User: How can a minibinder grip a site where greasy side chains and exposed backbone lie among charged groups? The target is a membrane-anchored ubiquitin-fold protein from Pentapetalae.

Target sequence: MAEGEGCIELKFRIYDGTDIAHSTYSSSTTVGTLKQKLVAEWPQGKTVTPKSVSDLKLIHAGKVLENNKTLADYRITFGEIPGGVVTMHVVVQPPVTKKKQRRIRMTSKR

Starting binder: SVEFSEEEEREFERLFRKLERRYKELRRKGYSSERDAKIGALEILRETGGEEGKMKRLIEFMREYLADSYNDEKWEMVQYFGFFVFDYFKSQ

Co-folded model of the target and the binder:
């Protein structure tokens, strides 16, 4: 009998406050697999788009989740609140290359 | 792409520098970067009157600055700052 079994409803909050990839996930799903899904399904028109899994960190309950761990390994299960959606935070690596590197003229300290 | 008035740029630059300074002070105590960014966020919320629109614009300002002048620690701080702010207003 699967512990934490089958149905963990997750959503992922990104840097602009929107929630993405809201779905049901197996407790055997690895963090790396979640990141792959996020890269593949990243919304169009966002100012920062991850290129690969390595551009993302997933955060839950104050912990940075490791790619090779499963949701079950972190005890992220449905059992906390019936019908409750688990929200994870997604830290994205900085914008790269195609951004105009000096359009912001903020007075930065040299 | 978000545009900022000259007045906003000055205010947001000041708030960003204040957040950075505060974050550095807290980081010396060995707590988590999430906690340290949360404390800084609460201080900024108080100073700005807690207005959601302004806080969102500040987050975008800091992110655009870091897109030009990347720094791993500051980027992480701003992400945690944003998460606290977004969580705060969604829980209202």
């Amino acid at each position: 009998m699967a512990e934490g079994e089958g149905c963990i409803e997750l959503k992922f909050r990104i840097y602009d406050g929107t929630d993405i990839a809201h779905s049901t996930y197996s407790s055997s799903t690895t963090v790396g697999t979640l990141k792959q899904k996020l890269v593949a399904e990243w919304p169009q028109g966002k100012t920062v788009t991850p290129k690969s899994v390595s551009d993302l960190k997933l955060i839950h309950a104050g912990k940075v989740l490791e790619n090779n761990k499963t949701l079950a390994d972190y005890r992220i299960t449905f059992g906390e609140i019936p019908g409750g959606v688990v929200t994870m935070h997604v830290v994205v690596q900085p914008p790269v290359t195609k951004k105009k590197q000096r359009r912001i003229r903020m007075t930065s300290k040299r | 792409s978000v545009e900022f008035s000259e007045e906003e740029e000055r205010e947001f630059e000041r708030l960003f520098r204040k957040l950075e300074r505060r974050y550095k002070e807290l980081r010396r105590k060995g707590y988590s970067s999430e906690r340290d960014a949360k404390i800084g966020a609460l201080e900024i919320l108080r100073e700005t009157g807690g207005e959601e629109g302004k806080m969102k614009r500040l987050i975008e300002f800091m992110r655009e600055y870091l897109a030009d002048s990347y720094n791993d620690e500051k980027w992480e701080m701003v992400q945690y700052f944003g998460f606290f702010v977004f969580d705060y207003f969604k829980s209202q």

Model: It has to cover nonpolar surface while giving the polar groups it buries suitable partners. All structures here are predicted, and every verdict on binding is computed from them rather than measured. Each design edits the incumbent, the best binder so far.

User: What happens with phenylalanine 86 to leucine plus lysine 90 to aspartate, in the binder's fourth helix?

Model: Phe86 rests on target Tyr15, Asp16 and Gly17, while Lys90 lies against target Arg13 and hydrogen-bonds to the Gly17 backbone. The design is predicted to bind far worse. It has no reliable pose, and the two edits' effects cannot be separated here.

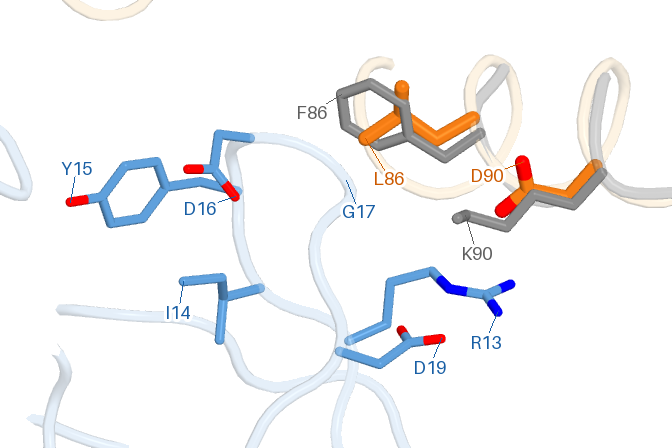
Phenylalanine 86 to leucine and lysine 90 to aspartate, overlaid on the earlier pose near target Arg13, Tyr15 and Gly17, with old side chains gray, new ones orange and target residues blue. Only one of the repeated predictions is pictured each time, with dashes for its possible hydrogen bonds; the description keeps to bonds found in a majority of the models.

User: And tyrosine 70 to aspartate?

Model: This loop tyrosine hydrogen-bonds to target Gln93 and touches Pro94. The modelled interface improves greatly, making this the incumbent. Asp70 has no lasting contact, but binder Glu76 gains contact with target Val91 and a hydrogen bond to Gln93. Removing the ring may let helix 4 settle more snugly.

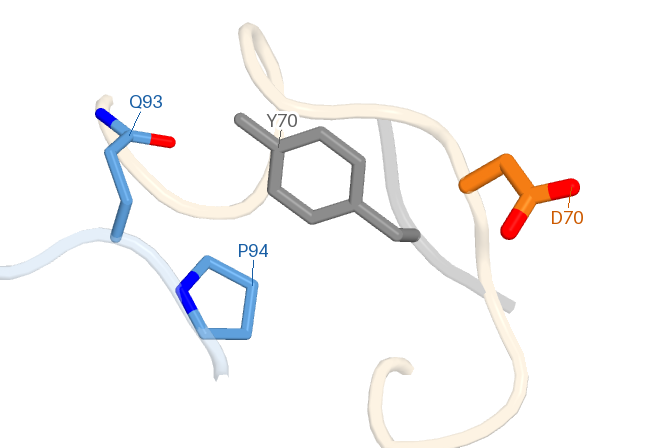
Tyrosine 70 to aspartate, beside target Gln93 and Pro94.

User: What about glycine 53 to glutamate?

Model: Gly53, in helix 3, has no stable target contact. Predicted binding is about the same, so the incumbent stays. Glu53 finds no partner either. Contacts elsewhere with target Ile104 and Met106 disappear, suggesting that they contribute little.

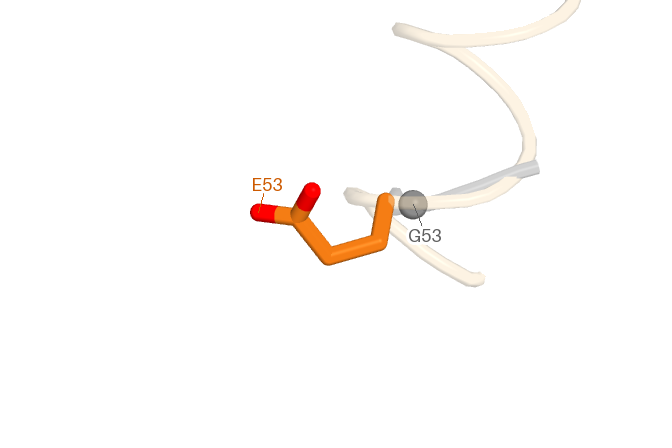
Glycine 53 to glutamate, with no target residue close enough to draw.

User: Arginine 63 to methionine together with glutamine 79 to valine?

Model: Arg63, in helix 3, leans on target Tyr15 and hydrogen-bonds to Thr47. Gln79, in helix 4, touches target Tyr15, Val91 and Val92 and hydrogen-bonds to the Val92 backbone. The pair is computed to be highly unfavorable, with no dependable pose. Neither new side chain can donate a hydrogen bond, which may be why.

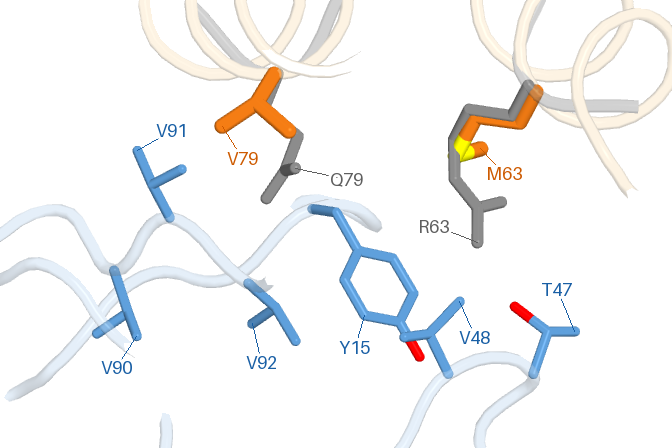
Arginine 63 to methionine and glutamine 79 to valine, overlaid on the earlier pose near target Tyr15, Thr47 and Val92.

User: How does glutamine 79 to arginine fare?

Model: Only the glutamine bonded to target Val92 changes. The design is predicted to bind far worse, and its placement is uncertain. Arginine can donate hydrogen bonds, but its length and charge probably suit this spot poorly.

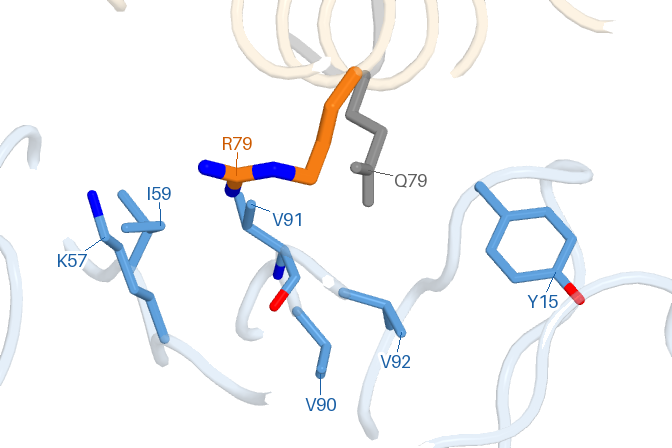
Glutamine 79 to arginine, overlaid on the earlier pose near target Tyr15, Lys57 and Val92.

User: And glutamine 79 to leucine?

Model: This replaces the same glutamine, beside target Tyr15 and Val91, with a similarly sized hydrocarbon. The modelled interface deteriorates sharply, leaving no trustworthy pose. Together, the variants suggest that this position needs a neutral hydrogen-bonding group with glutamine's reach.

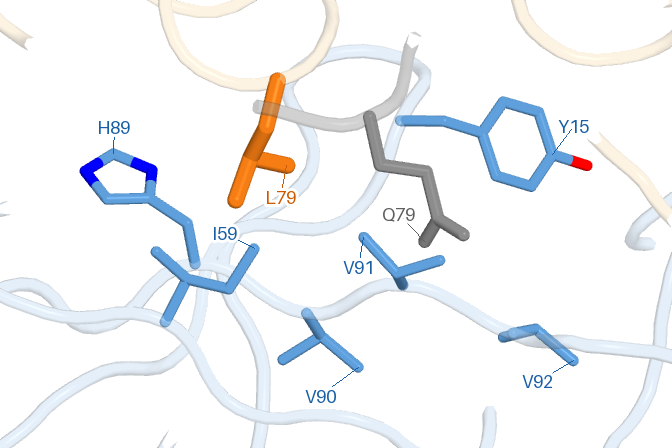
Glutamine 79 to leucine, near target Tyr15, Val91 and Val92.

User: What does glutamate 51 to serine do?

Model: Glu51 sits in a loop without a regular target partner. The design is predicted to bind better and becomes the incumbent. Ser51 also lacks a partner, and binder Glu76 loses its hydrogen bond to target Gln93, so the contacts do not explain the gain.

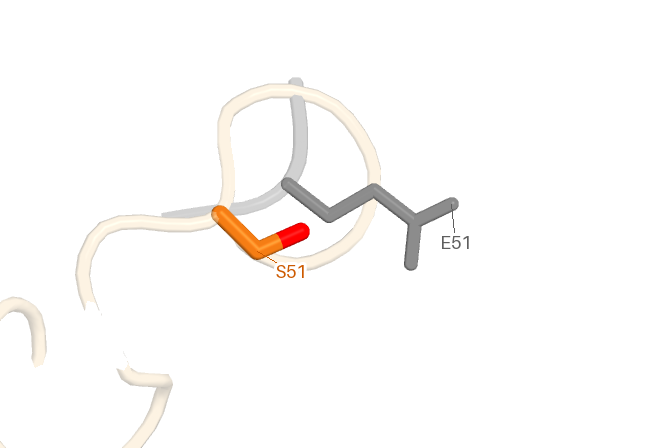
Glutamate 51 to serine, with no target residue near enough to show.

User: Tyrosine 80 to methionine with phenylalanine 86 to serine?

Model: Both rings project from helix 4, Tyr80 onto target Ile59 and Val91, and Phe86 onto target Tyr15, Asp16 and Gly17. The change is computed to be strongly unfavorable. No convincing pose emerges, plausibly because aromatic packing is lost, though neither edit can be blamed individually.

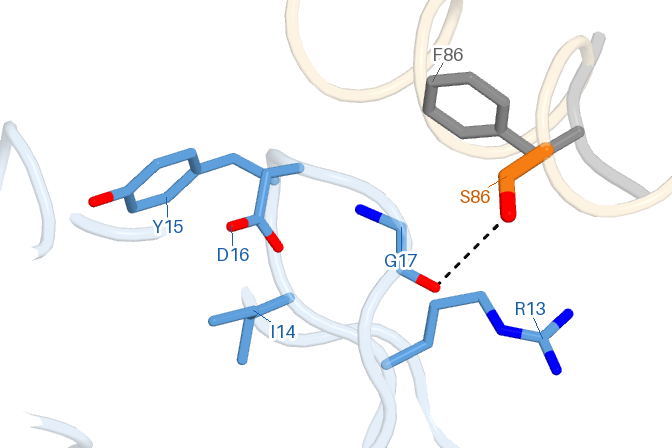
Phenylalanine 86 to serine, near target Tyr15, Asp16 and Gly17.

User: What about glutamate 76 to aspartate?

Model: Glu76, in helix 4, forms a salt bridge with target Lys57. The modelled interface is about as good as before, and the edit is not kept. Asp76 preserves the bridge and hydrogen-bonds to target Gln93, so either acid seems to serve.

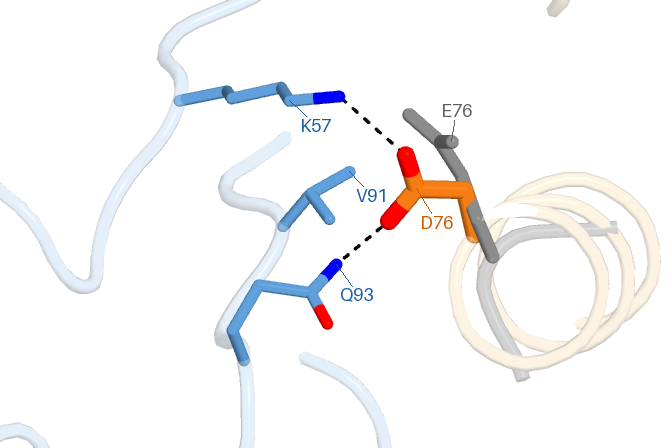
Glutamate 76 to aspartate, near target Lys57, Val91 and Gln93.

User: Serine 69 to glutamate?

Model: This loop serine makes no persistent target contact. The edit is computed to be roughly neutral, leaving the incumbent in place. Glu69 only grazes target Lys99, probably too lightly for the opposite charges to help.

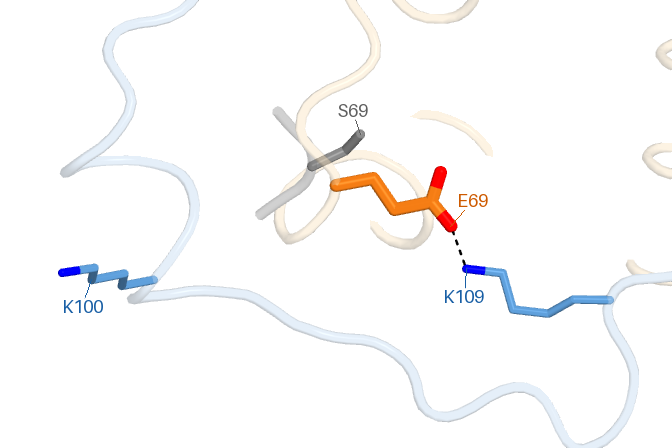
Serine 69 to glutamate, with target Lys100 and Lys109.

User: And aspartate 72 to glycine?

Model: Asp72, early in helix 4, brushes target Gln93 and Pro94. The design is predicted to bind worse. The binder shifts, bringing Gly72 faintly against target Ile59, Gly62, Lys63 and Val64, while binder Arg63 loses target Tyr15 and Thr47. Glycine's flexibility may loosen the start of the helix.

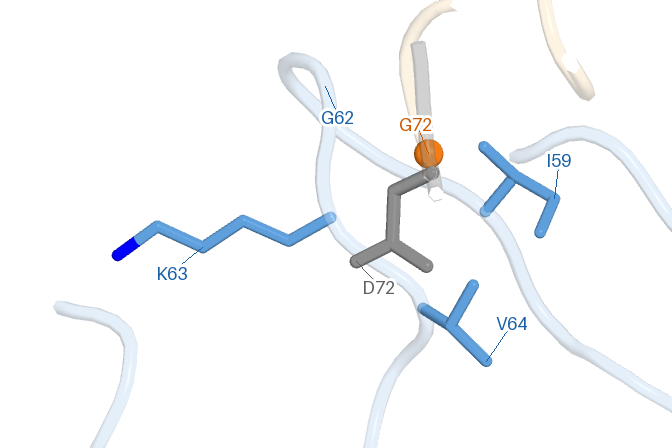
Aspartate 72 to glycine, with the old binder overlaid on the new pose near target Ile59, Gly62, Lys63 and Val64.

User: What about lysine 90 to aspartate by itself?

Model: Lys90 lies against target Arg13, although both are positive. The modelled interface deteriorates greatly. The pose moves, and Asp90 scarcely reaches Arg13. Packing by lysine's long chain apparently matters more than offering an opposite charge on a short one.

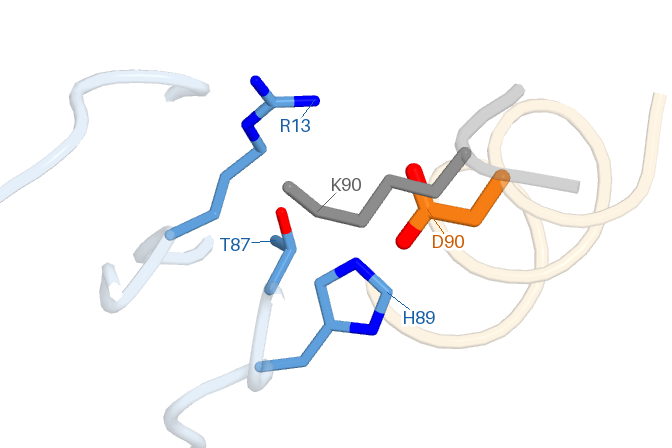
Lysine 90 to aspartate, with the old binder overlaid on the new pose near target Arg13, Thr87 and His89.

User: Arginine 63 to leucine with aspartate 68 to serine?

Model: Arg63 engages target Tyr15 and Thr47, while the loop residue Asp68 skims target Lys99, Arg102 and Arg103. The pair is computed to be unfavorable. In a shifted pose, Leu63 meets target Tyr15 and Val48, and Ser68 meets target Arg102. Losing the Thr47 hydrogen bond may hurt, but so may removing an acid near those basic residues.

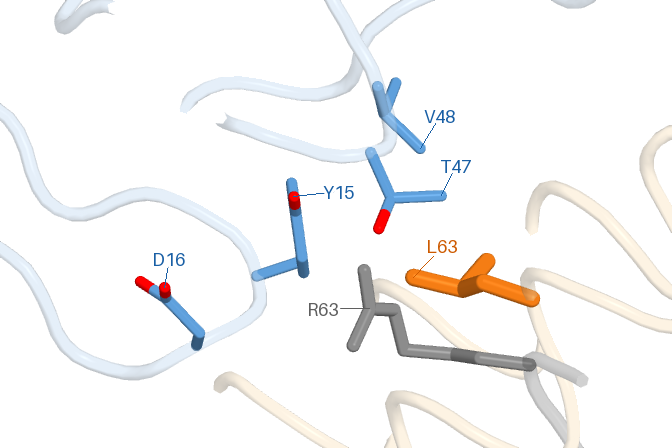
Arginine 63 to leucine, near target Tyr15, Thr47 and Val48.

User: How about aspartate 36 to alanine with aspartate 72 to valine?

Model: Asp36, in helix 2, has no consistent target contact, and Asp72 lightly touches target Gln93 and Pro94. The modelled interface improves, and both edits enter the incumbent. Ala36 remains unengaged, Val72 nestles against target Pro94, and binder Trp75 gains target Pro95. Nonpolar packing on the prolines is a plausible reason, although neither edit is tested alone.

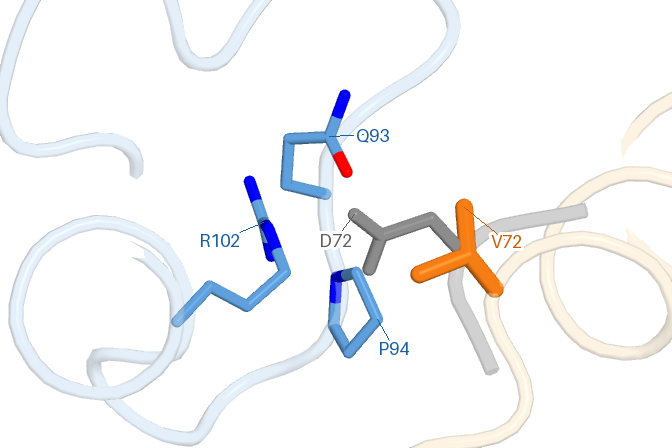
Aspartate 72 to valine, near target Gln93, Pro94 and Arg102.

User: Arginine 63 to valine?

Model: Arg63 still contacts target Tyr15 and hydrogen-bonds to Thr47. This design is predicted to bind far worse. Val63 touches both without the hydrogen bond, and the new proline contacts vanish. The arginine may help hold the wider interface in position.

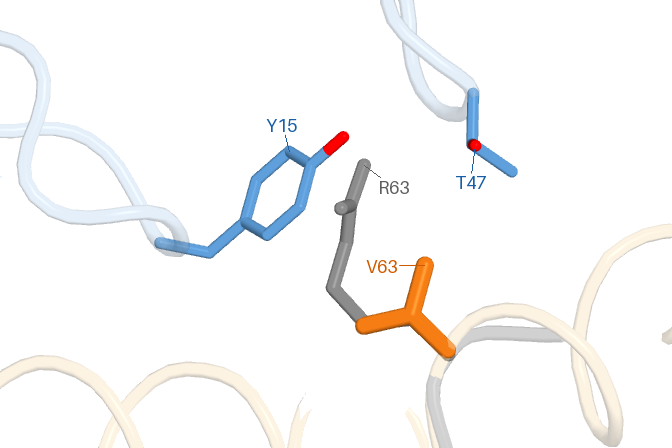
Arginine 63 to valine, with the old binder overlaid on the new pose near target Tyr15 and Thr47.

User: And arginine 63 to tyrosine?

Model: A polar aromatic replaces the arginine spanning target Tyr15 and Thr47. The edit is computed to be very unfavorable. Tyr63 lies against target Tyr15 and hydrogen-bonds to its backbone, but this apparently cannot replace arginine's link to Thr47.

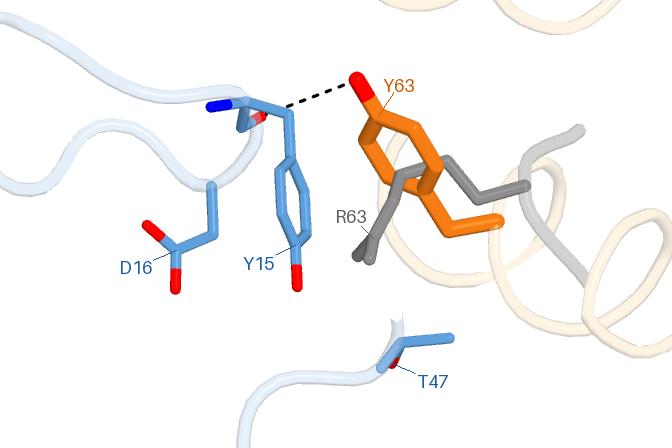
Arginine 63 to tyrosine, near target Tyr15, Asp16 and Thr47.

User: Which design ranks highest, and what does this target want?

Model: The best design carries tyrosine 70 to aspartate, glutamate 51 to serine, aspartate 36 to alanine and aspartate 72 to valine. It is predicted to bind far better than the start, with a confidently modelled interface.

Final binder: SVEFSEEEEREFERLFRKLERRYKELRRKGYSSERAAKIGALEILRETGGSEGKMKRLIEFMREYLADSDNVEKWEMVQYFGFFVFDYFKSQ

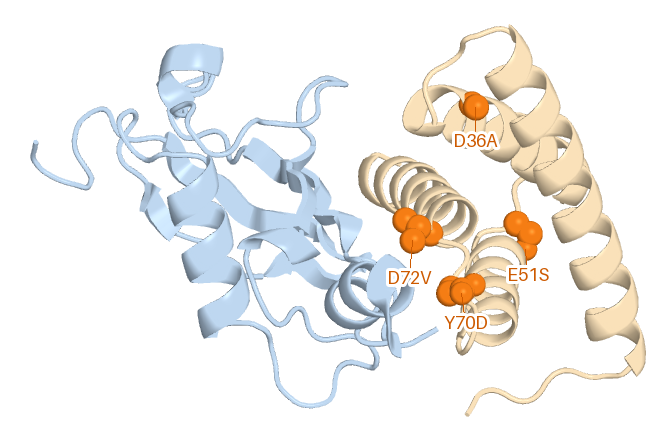
The final complex, with the target pale blue, the binder pale orange and side chains that differ from the start as orange spheres.

The predictions favor a binder whose fourth helix lays aromatic rings across the target's strands and adjoining loops: Trp75 on target Val48, Pro94 and Pro95, Tyr80 on target Ile59 and Val91, Phe83 on target Arg13, Ile14, His89 and Val90, and Phe86 on target Tyr15 through Gly17.

Among the binder's polar positions, they favor Gln79 for the target's Val92 backbone, Arg63 for its Tyr15 and Thr47, either acid at 76 for its Lys57, and Asp87 and Lys90 beside its Arg13. Support for Trp75, Phe83 and Asp87 comes from contacts alone, since none is edited.

Near the target's prolines, they prefer aspartate to tyrosine at binder position 70, and possibly valine at 72. They disfavor glycine at 72, the tested replacements for Arg63 and Gln79, removing the rings at 80 and 86 together, and trading Lys90 for a short acid on the strength of charge alone.